The target is a bacterial anaerobic regulatory protein of the CRP/FNR family of transcriptional regulators: MDQLHHMELNLPPDIWRPFAQQRWAIRCPAGYLIYLQNTAATCFYYLKSGQVKSFIQSPDGGERVLNLYQEGSLFGEASFFDELPRVSSAVAMTPCELVPIDRELLSREFAAHPELALAMMKYLARTVRLLSDQVDQMAFRPARWRVARFLTVNADGNGRVSCPQEEIAATISVSRVTVSRILNQLAREGLISLGYRSVQILDRPGLEALCE

The starting design is a 93-residue minibinder: MSEKLKKIIERAVKKFGGKYRPLENPEADGSDYIALAPDADGNIIQAVVALPEKLGDDDYSYRYLIVKLPSDPTVEEAIEALEKALEKLKAER

A model of the two together, with the target as the first chain:
Amino acid sequence: MDQLHHMELNLPPDIWRPFAQQRWAIRCPAGYLIYLQNTAATCFYYLKSGQVKSFIQSPDGGERVLNLYQEGSLFGEASFFDELPRVSSAVAMTPCELVPIDRELLSREFAAHPELALAMMKYLARTVRLLSDQVDQMAFRPARWRVARFLTVNADGNGRVSCPQEEIAATISVSRVTVSRILNQLAREGLISLGYRSVQILDRPGLEALCE
Amino acid sequence: MSEKLKKIIERAVKKFGGKYRPLENPEADGSDYIALAPDADGNIIQAVVALPEKLGDDDYSYRYLIVKLPSDPTVEEAIEALEKALEKLKAER
Repeated sequence: MDQLHHMELNLPPDIWRPFAQQRWAIRCPAGYLIYLQNTAATCFYYLKSGQVKSFIQSPDGGERVLNLYQEGSLFGEASFFDELPRVSSAVAMTPCELVPIDRELLSREFAAHPELALAMMKYLARTVRLLSDQVDQMAFRPARWRVARFLTVNADGNGRVSCPQEEIAATISVSRVTVSRILNQLAREGLISLGYRSVQILDRPGLEALCE
Repeated sequence: MSEKLKKIIERAVKKFGGKYRPLENPEADGSDYIALAPDADGNIIQAVVALPEKLGDDDYSYRYLIVKLPSDPTVEEAIEALEKALEKLKAER
């Protein structure tokens, strides 16, 4: 799972300037719990300095990290905006300076800086895109494993798989578009070549490595 | 704040020391702390015990445990759970 939330969003560094310019911030040391999973969200935070992680408790009592937040990021906004319980806990990984943003502050800053509302929408849209890409990547990786396994198991003595992509897709329960994408990627990597309704294995050890 | 919650806080602070801190305002002064975290419905189902670890003259971090409480706990049940968590946290030091 990708843990560097804000670096992948490619947002302008001064996008949250109205929050960054608040004259005071809460200071907390490393290891201080900022909020807990399942509690009510009365504010969200601008991370003025330091690093924060979000996590959930695993059944064995350990922490499963969901995101790492760097200075200049927002966190805790989803539960604040949808008015549902915190989906995760947040803890300071380093000494932090936090600007808590409640409804009163947010209303005031939106009024003073109308462009801030559009910035929030852009930020949320980019977050949805990032999550969509991660879901697709997770589905693609299991499918890549399944395609590679199908090819190695079903190849004849010459390393050829005589099967149209539609039938490969149906056999391994992966969409035709995804199978095509994976086969083209494997061909670009030099592991296979594509023929008419067939796949020729070029690097069997390389292909078998993907199945491990 | 409910009367049960107040009693839990008072007894925990008296028995274990430290301070009660609401999590929504995480400003810290380097003392031991206990926080009680109601769920969105107001039920007290979890708590935090936290101990500072000194890293330098003005520098410290917290070691913490998040404690699940029994559903609708008595004061005695909540205190027992906090005591076990604090003992575990001190032992790991």

The site combines strands and loops around target residues I26 to N38. The binder's third strand supplies much of the contact: Y62 makes a backbone hydrogen bond with target A30, Y64 lies on target L33 and V91 and hydrogen-bonds to E63, and I66 covers target L33, L36, F55 and Q57. A binder loop adds L23 against target L36, and P26 and A28 around target Y32. All structures and outcomes here are computed, with no binding measurements behind them.

Step 1 makes Y60V+I66L, which does essentially nothing to predicted binding relative to the start. V60 rests on target P29, which the tyrosine only grazed. In the new pose, L66 keeps target F55 and Q57 but trades L33 and L36 for G62 and E63. Hydrogen bonds elsewhere both form and break, so gains and losses may cancel. Neither change is kept.

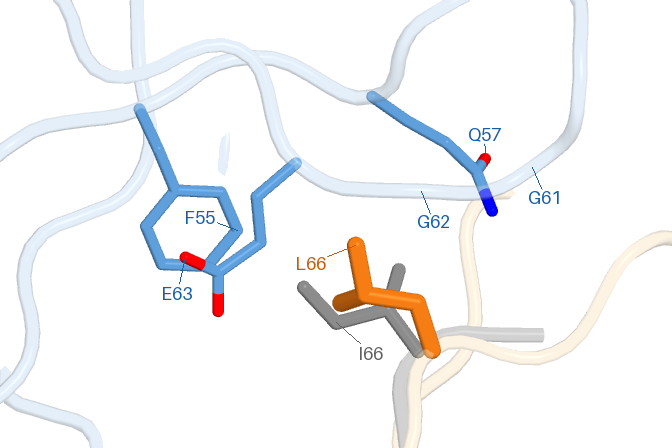
I66L near target F55, Q57, G62 and E63, with the old binder laid onto the new pose, the old side chain gray, the new one orange and target residues blue. Throughout, dashed lines are the polar contacts of just the one model drawn; the text follows the consensus of the predictions, so the two can differ.

In step 2, the binder carrying L23R has a predicted association on par with the start. The loop leucine lies against target L36, whereas arginine only brushes target I34 and Y35. That nonpolar contact thus appears dispensable in this setting. The starting design stays.

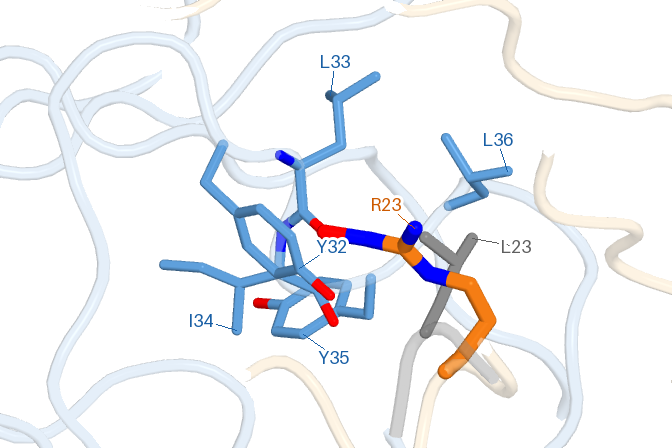
L23R beside target I34, Y35 and L36.

Step 3, P38V, gives a computed gain in affinity. Both proline and valine at this first-strand position make only glancing contact with target T39. Elsewhere, binder R21 gains a hydrogen bond to the backbone of target L33, while binder Q46 loses its packing on target L36 and its bond to the Q37 backbone. The benefit may be indirect, with the strand-favoring valine letting the binder settle differently. P38V is carried forward.

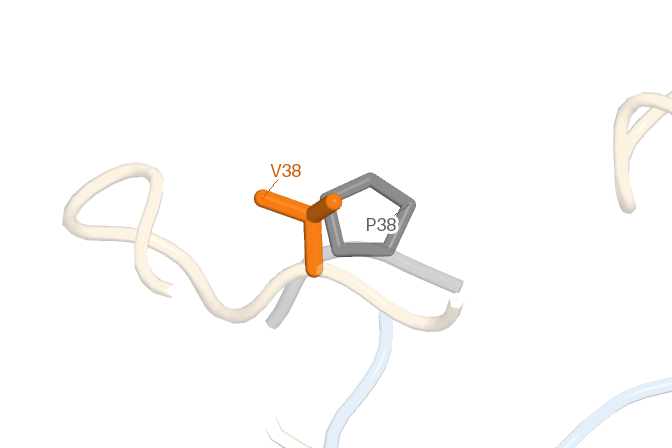
P38V, with no target residue close enough to be drawn.

In step 4, L23I reduces predicted binding relative to the best design so far. Isoleucine keeps target L36 and adds Y35, and binder N25 and P26 gain contacts with target Y32. These additions do not explain the loss, though branching next to the backbone may suit this loop poorly.

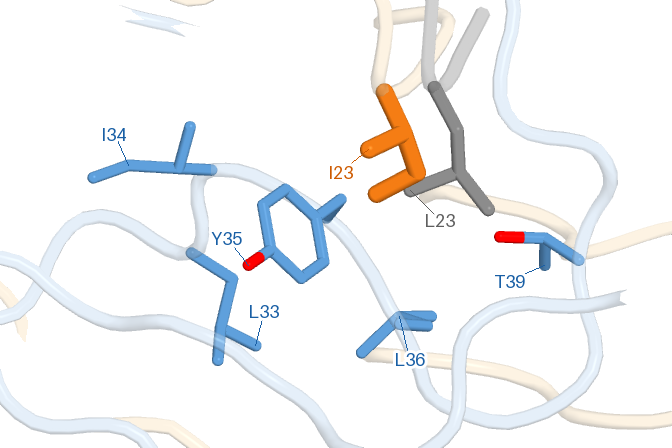
L23I beside target L33, Y35 and L36.

With E27G in step 5, the modelled association is disfavored. This loop position hydrogen-bonds to target Y32 through its backbone both before and after, so the contacts offer no explanation. Glycine may make the loop more flexible and costlier to hold in place.

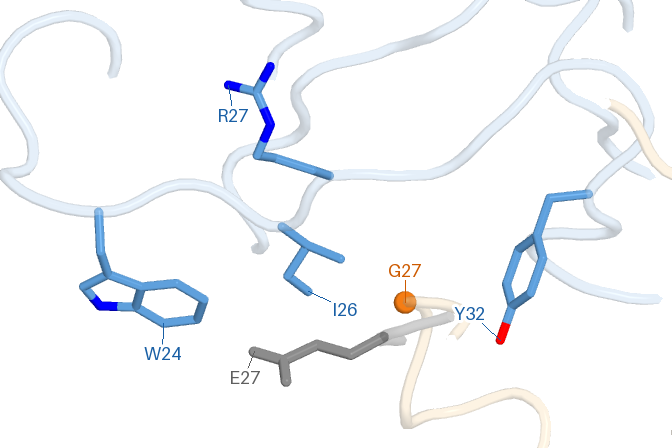
E27G near target I26, R27 and Y32.

Step 6, D39L, brings a predicted loss in affinity. The loop aspartate hardly reaches target N38, while leucine presses against it. A hydrocarbon has little to offer that polar amide, and the aspartate may also help shape the binder's loop.

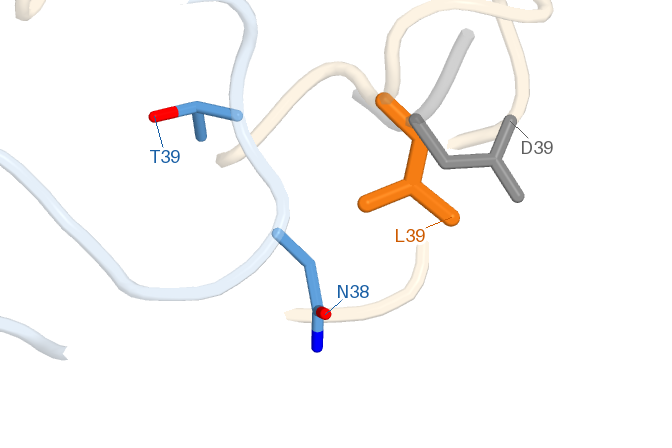
D39L beside target N38 and T39.

In step 7, R21M weakens computed binding. From its loop, the arginine lies against target Y32 and hydrogen-bonds both to it and to the backbone of target L33. Methionine retains the packing but cannot donate either bond. Binder E24 gains a hydrogen bond to target Y45 and a salt bridge with target R86, apparently too little to compensate.

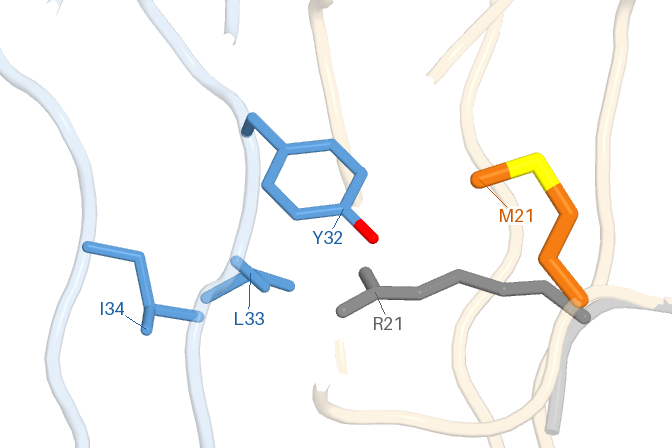
R21M beside target Y32, L33 and I34.

For the binder carrying K4L+P26L in step 8, predicted association is favored over the best design so far. Position 4, in the first helix, has no lasting target contact with either residue. In the loop, P26 touches only target I26, whereas L26 reaches target I26, I34 and Y45. Fuller coverage of this nonpolar patch is a plausible cause, but the two changes are not tested separately. Both are carried forward alongside P38V.

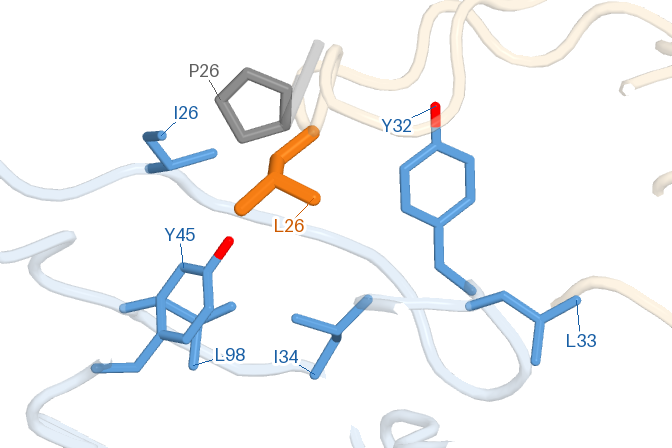
P26L among target I26, Y32, I34, Y45 and L98.

Step 9, V38Q+Y62W, produces a large loss in predicted affinity. Beforehand, V38 skims target N38 and T39, and Y62 fits against target P29, G31 and Y32 while pairing with the A30 backbone. The variant cannot be placed reliably, so its contacts are unknown. Tryptophan may be too bulky for this target loop, or removal of the valine may be responsible.

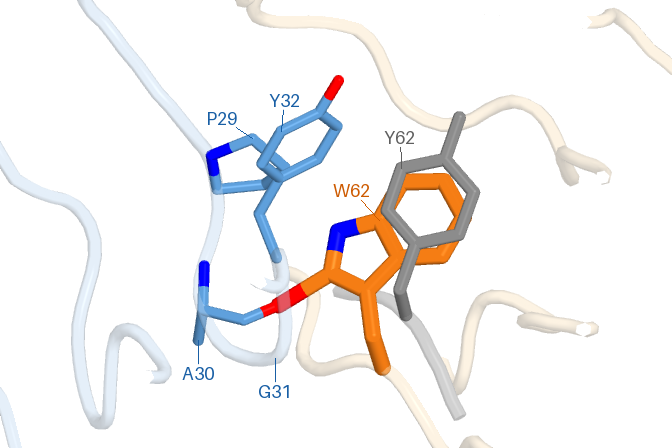
Y62W beside target P29, A30, G31 and Y32.

In step 10, Y33Q+I66V sharply reduces modelled binding. Y33, on the first strand, normally meets target Y32, and I66 spans target L33, L36 and F55. No dependable pose emerges for the variant. Both changes remove nonpolar surface from the interface, and either could account for the result.

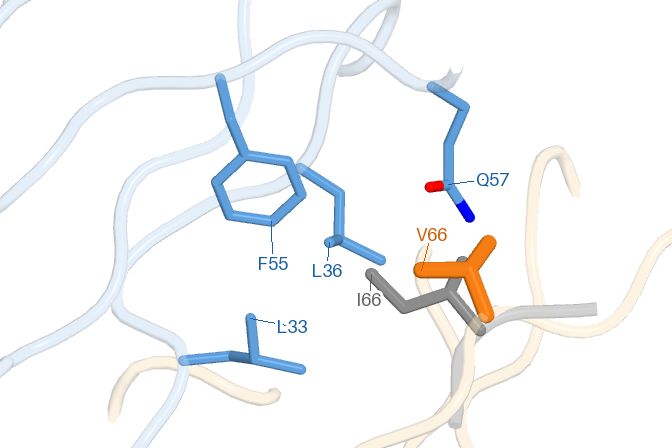
I66V near target L33, L36, F55 and Q57, with the variant laid onto the earlier design's pose.

With A28R+Q46L in step 11, association is predicted to be strongly disfavored. The small loop residue A28 tucks against target P29 and Y32, while Q46, on the second strand, lies at the fringe of target L36 and Q37. The variant's placement is uncertain. A long, charged arginine may not fit where alanine does, although the leucine could also contribute.

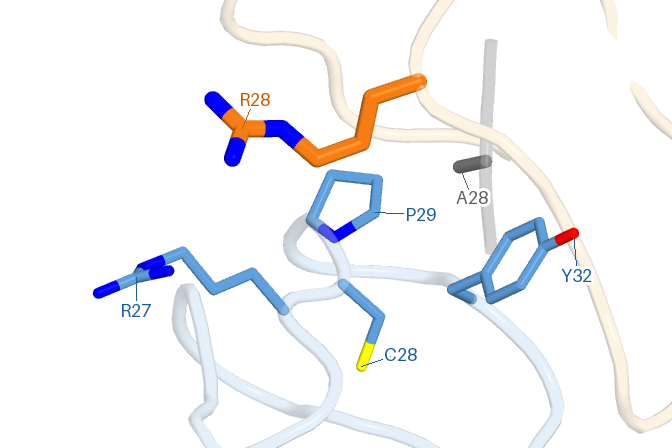
A28R near target R27, C28, P29 and Y32, with the variant laid onto the earlier design's pose.

Step 12 repeats D39L, now with K4L+P26L present, and the computed loss in affinity is large. The aspartate again has only marginal contact with target N38, and this time the leucine variant has no trustworthy bound arrangement. Two losses at so peripheral a position suggest that aspartate supports the binder's own loop.

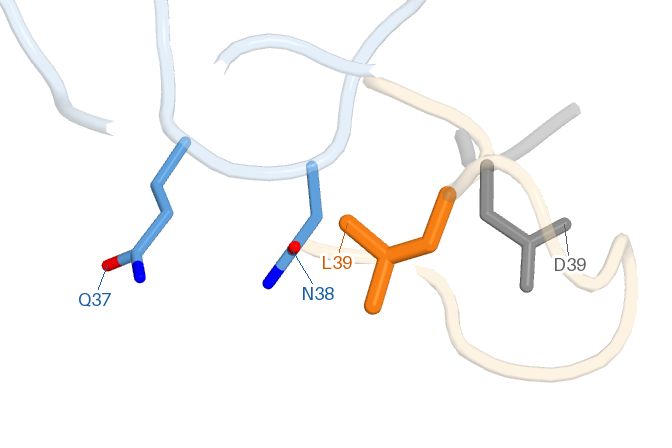
D39L beside target Q37 and N38.

In step 13, V67A greatly lowers predicted binding. Neither residue at this third-strand position touches the target consistently, so direct contacts do not explain it. Alanine is smaller and less suited to strands, and may loosen the support for binder Y62, Y64 and I66.

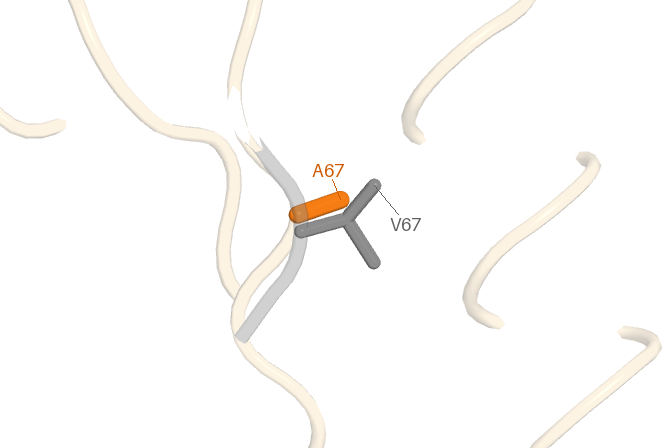
V67A, with no target residue near enough to be shown.

For R21V+S61V in step 14, modelled association is far less favorable than for the best design so far. V61, on the third strand, lies on target A30 just as serine does, but V21 gives up the arginine's contacts with target Y32 and L33. Binder L26 exchanges target I26 and I34 for Y32, binder N25 loses its backbone bond to that tyrosine, and binder V48 picks up target L36. Losing the arginine probably matters, as in step 7, though S61V may share the blame.

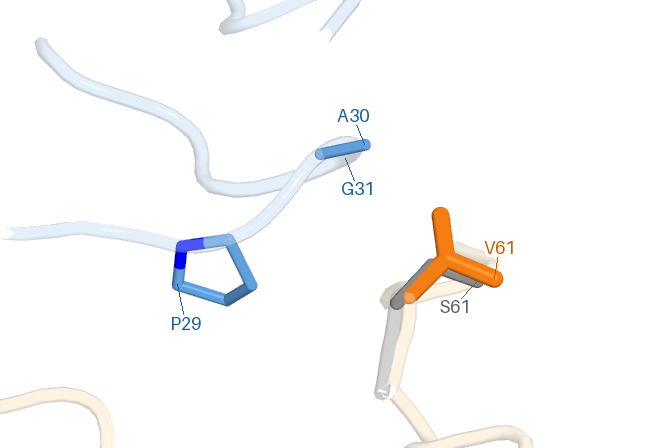
S61V beside target P29, A30 and G31.

Step 15 returns to L23I and gives a large predicted loss in affinity. As before, isoleucine touches target Y35 as well as L36, so the contacts leave the loss unexplained. Since arginine is tolerated here in the starting design, the difficulty may lie in the beta-branched shape, which neither leucine nor arginine has.

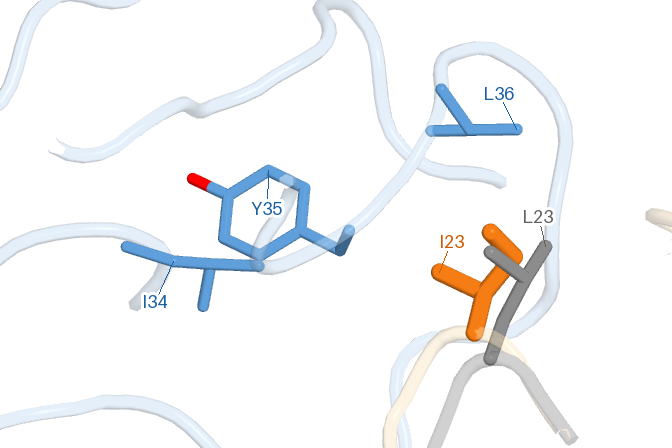
L23I beside target I34, Y35 and L36.

In step 16, N25W cuts computed binding severely. The backbone hydrogen bond from this loop position to target Y32 survives, and the large ring finds no new contact. Asparagine readily adopts turn conformations, so the cost may arise within the loop.

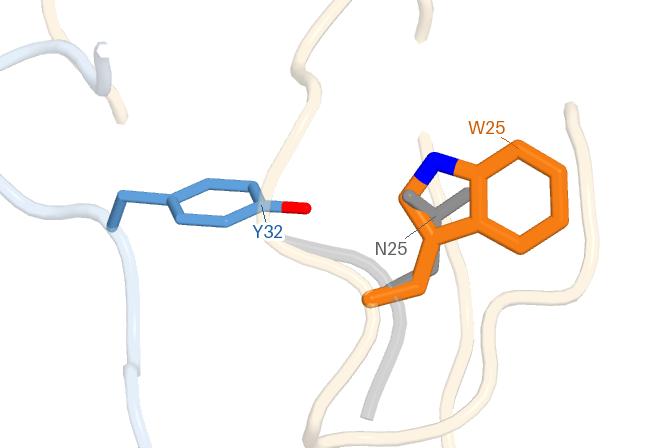
N25W beside target Y32.

With N25V in step 17, predicted association is heavily disfavored. The backbone bond to target Y32 again persists and binder V48 gains target L36, but binder R21 loses its hold on target Y32 and L33. That two nonpolar residues of very different size both do poorly suggests a need for asparagine's polarity or backbone preferences.

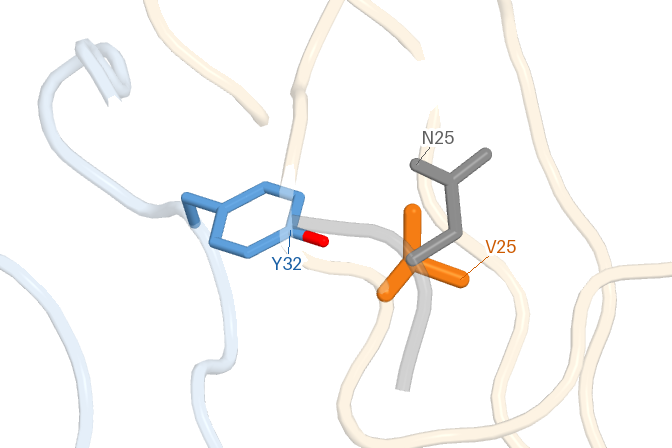
N25V beside target Y32.

Step 18, A28W+A40R, yields a modelled loss in affinity. W28 keeps target P29 and Y32, adds C28 and hydrogen-bonds to the R27 backbone. In another binder loop, R40 lightly brushes target E83, L84 and P85, where alanine has no stable contact. Binder V48 gains target L36, but binder N25 loses its bond to target Y32. The tryptophan may disturb its loop, although its effect cannot be separated from that of A40R.

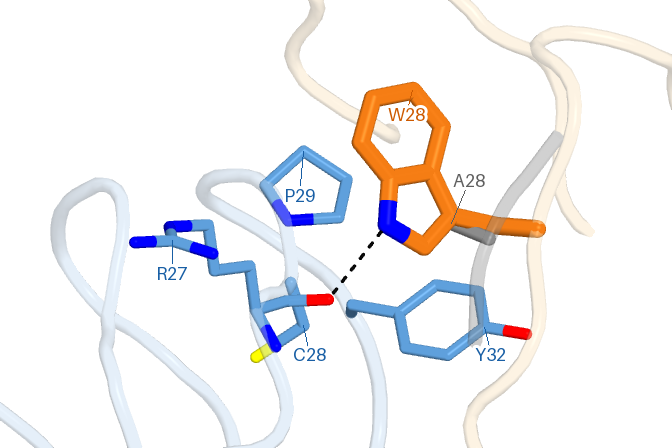
A28W beside target R27, C28, P29 and Y32.

The best design overall is that of step 8, which carries K4L+P26L+P38V, has a confidently modelled interface and is predicted to bind far better than the start: MSELLKKIIERAVKKFGGKYRPLENLEADGSDYIALAVDADGNIIQAVVALPEKLGDDDYSYRYLIVKLPSDPTVEEAIEALEKALEKLKAER

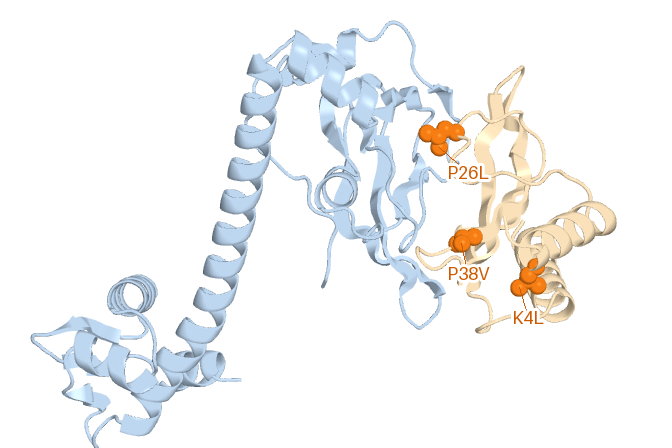
The final complex, with the target pale blue, the binder pale orange and the side chains that differ from the start as orange spheres.

The predictions favor a binder that engages this site with both a strand and a loop. On the strand, Y62 pairs with the target A30 backbone and lies against P29, G31 and Y32, Y64 combines nonpolar packing with a hydrogen bond to target E63, and a sizeable aliphatic residue at position 66 meets target F55. On the loop side, they favor arginine at 21 to donate hydrogen bonds to target Y32 and the L33 backbone. Paired changes point, less firmly, to leucine at 26 for target I26, I34 and Y45, a small residue at 28 and an aromatic ring at binder position 33.

Binder side chains with little direct contact also matter: the predictions prefer valine at 38 and retention of N25, E27, D39 and V67. They disfavor isoleucine at 23, glycine at 27, alanine at 67 and the nonpolar replacements tried at 25 and 39, even where a replacement adds contact with the target.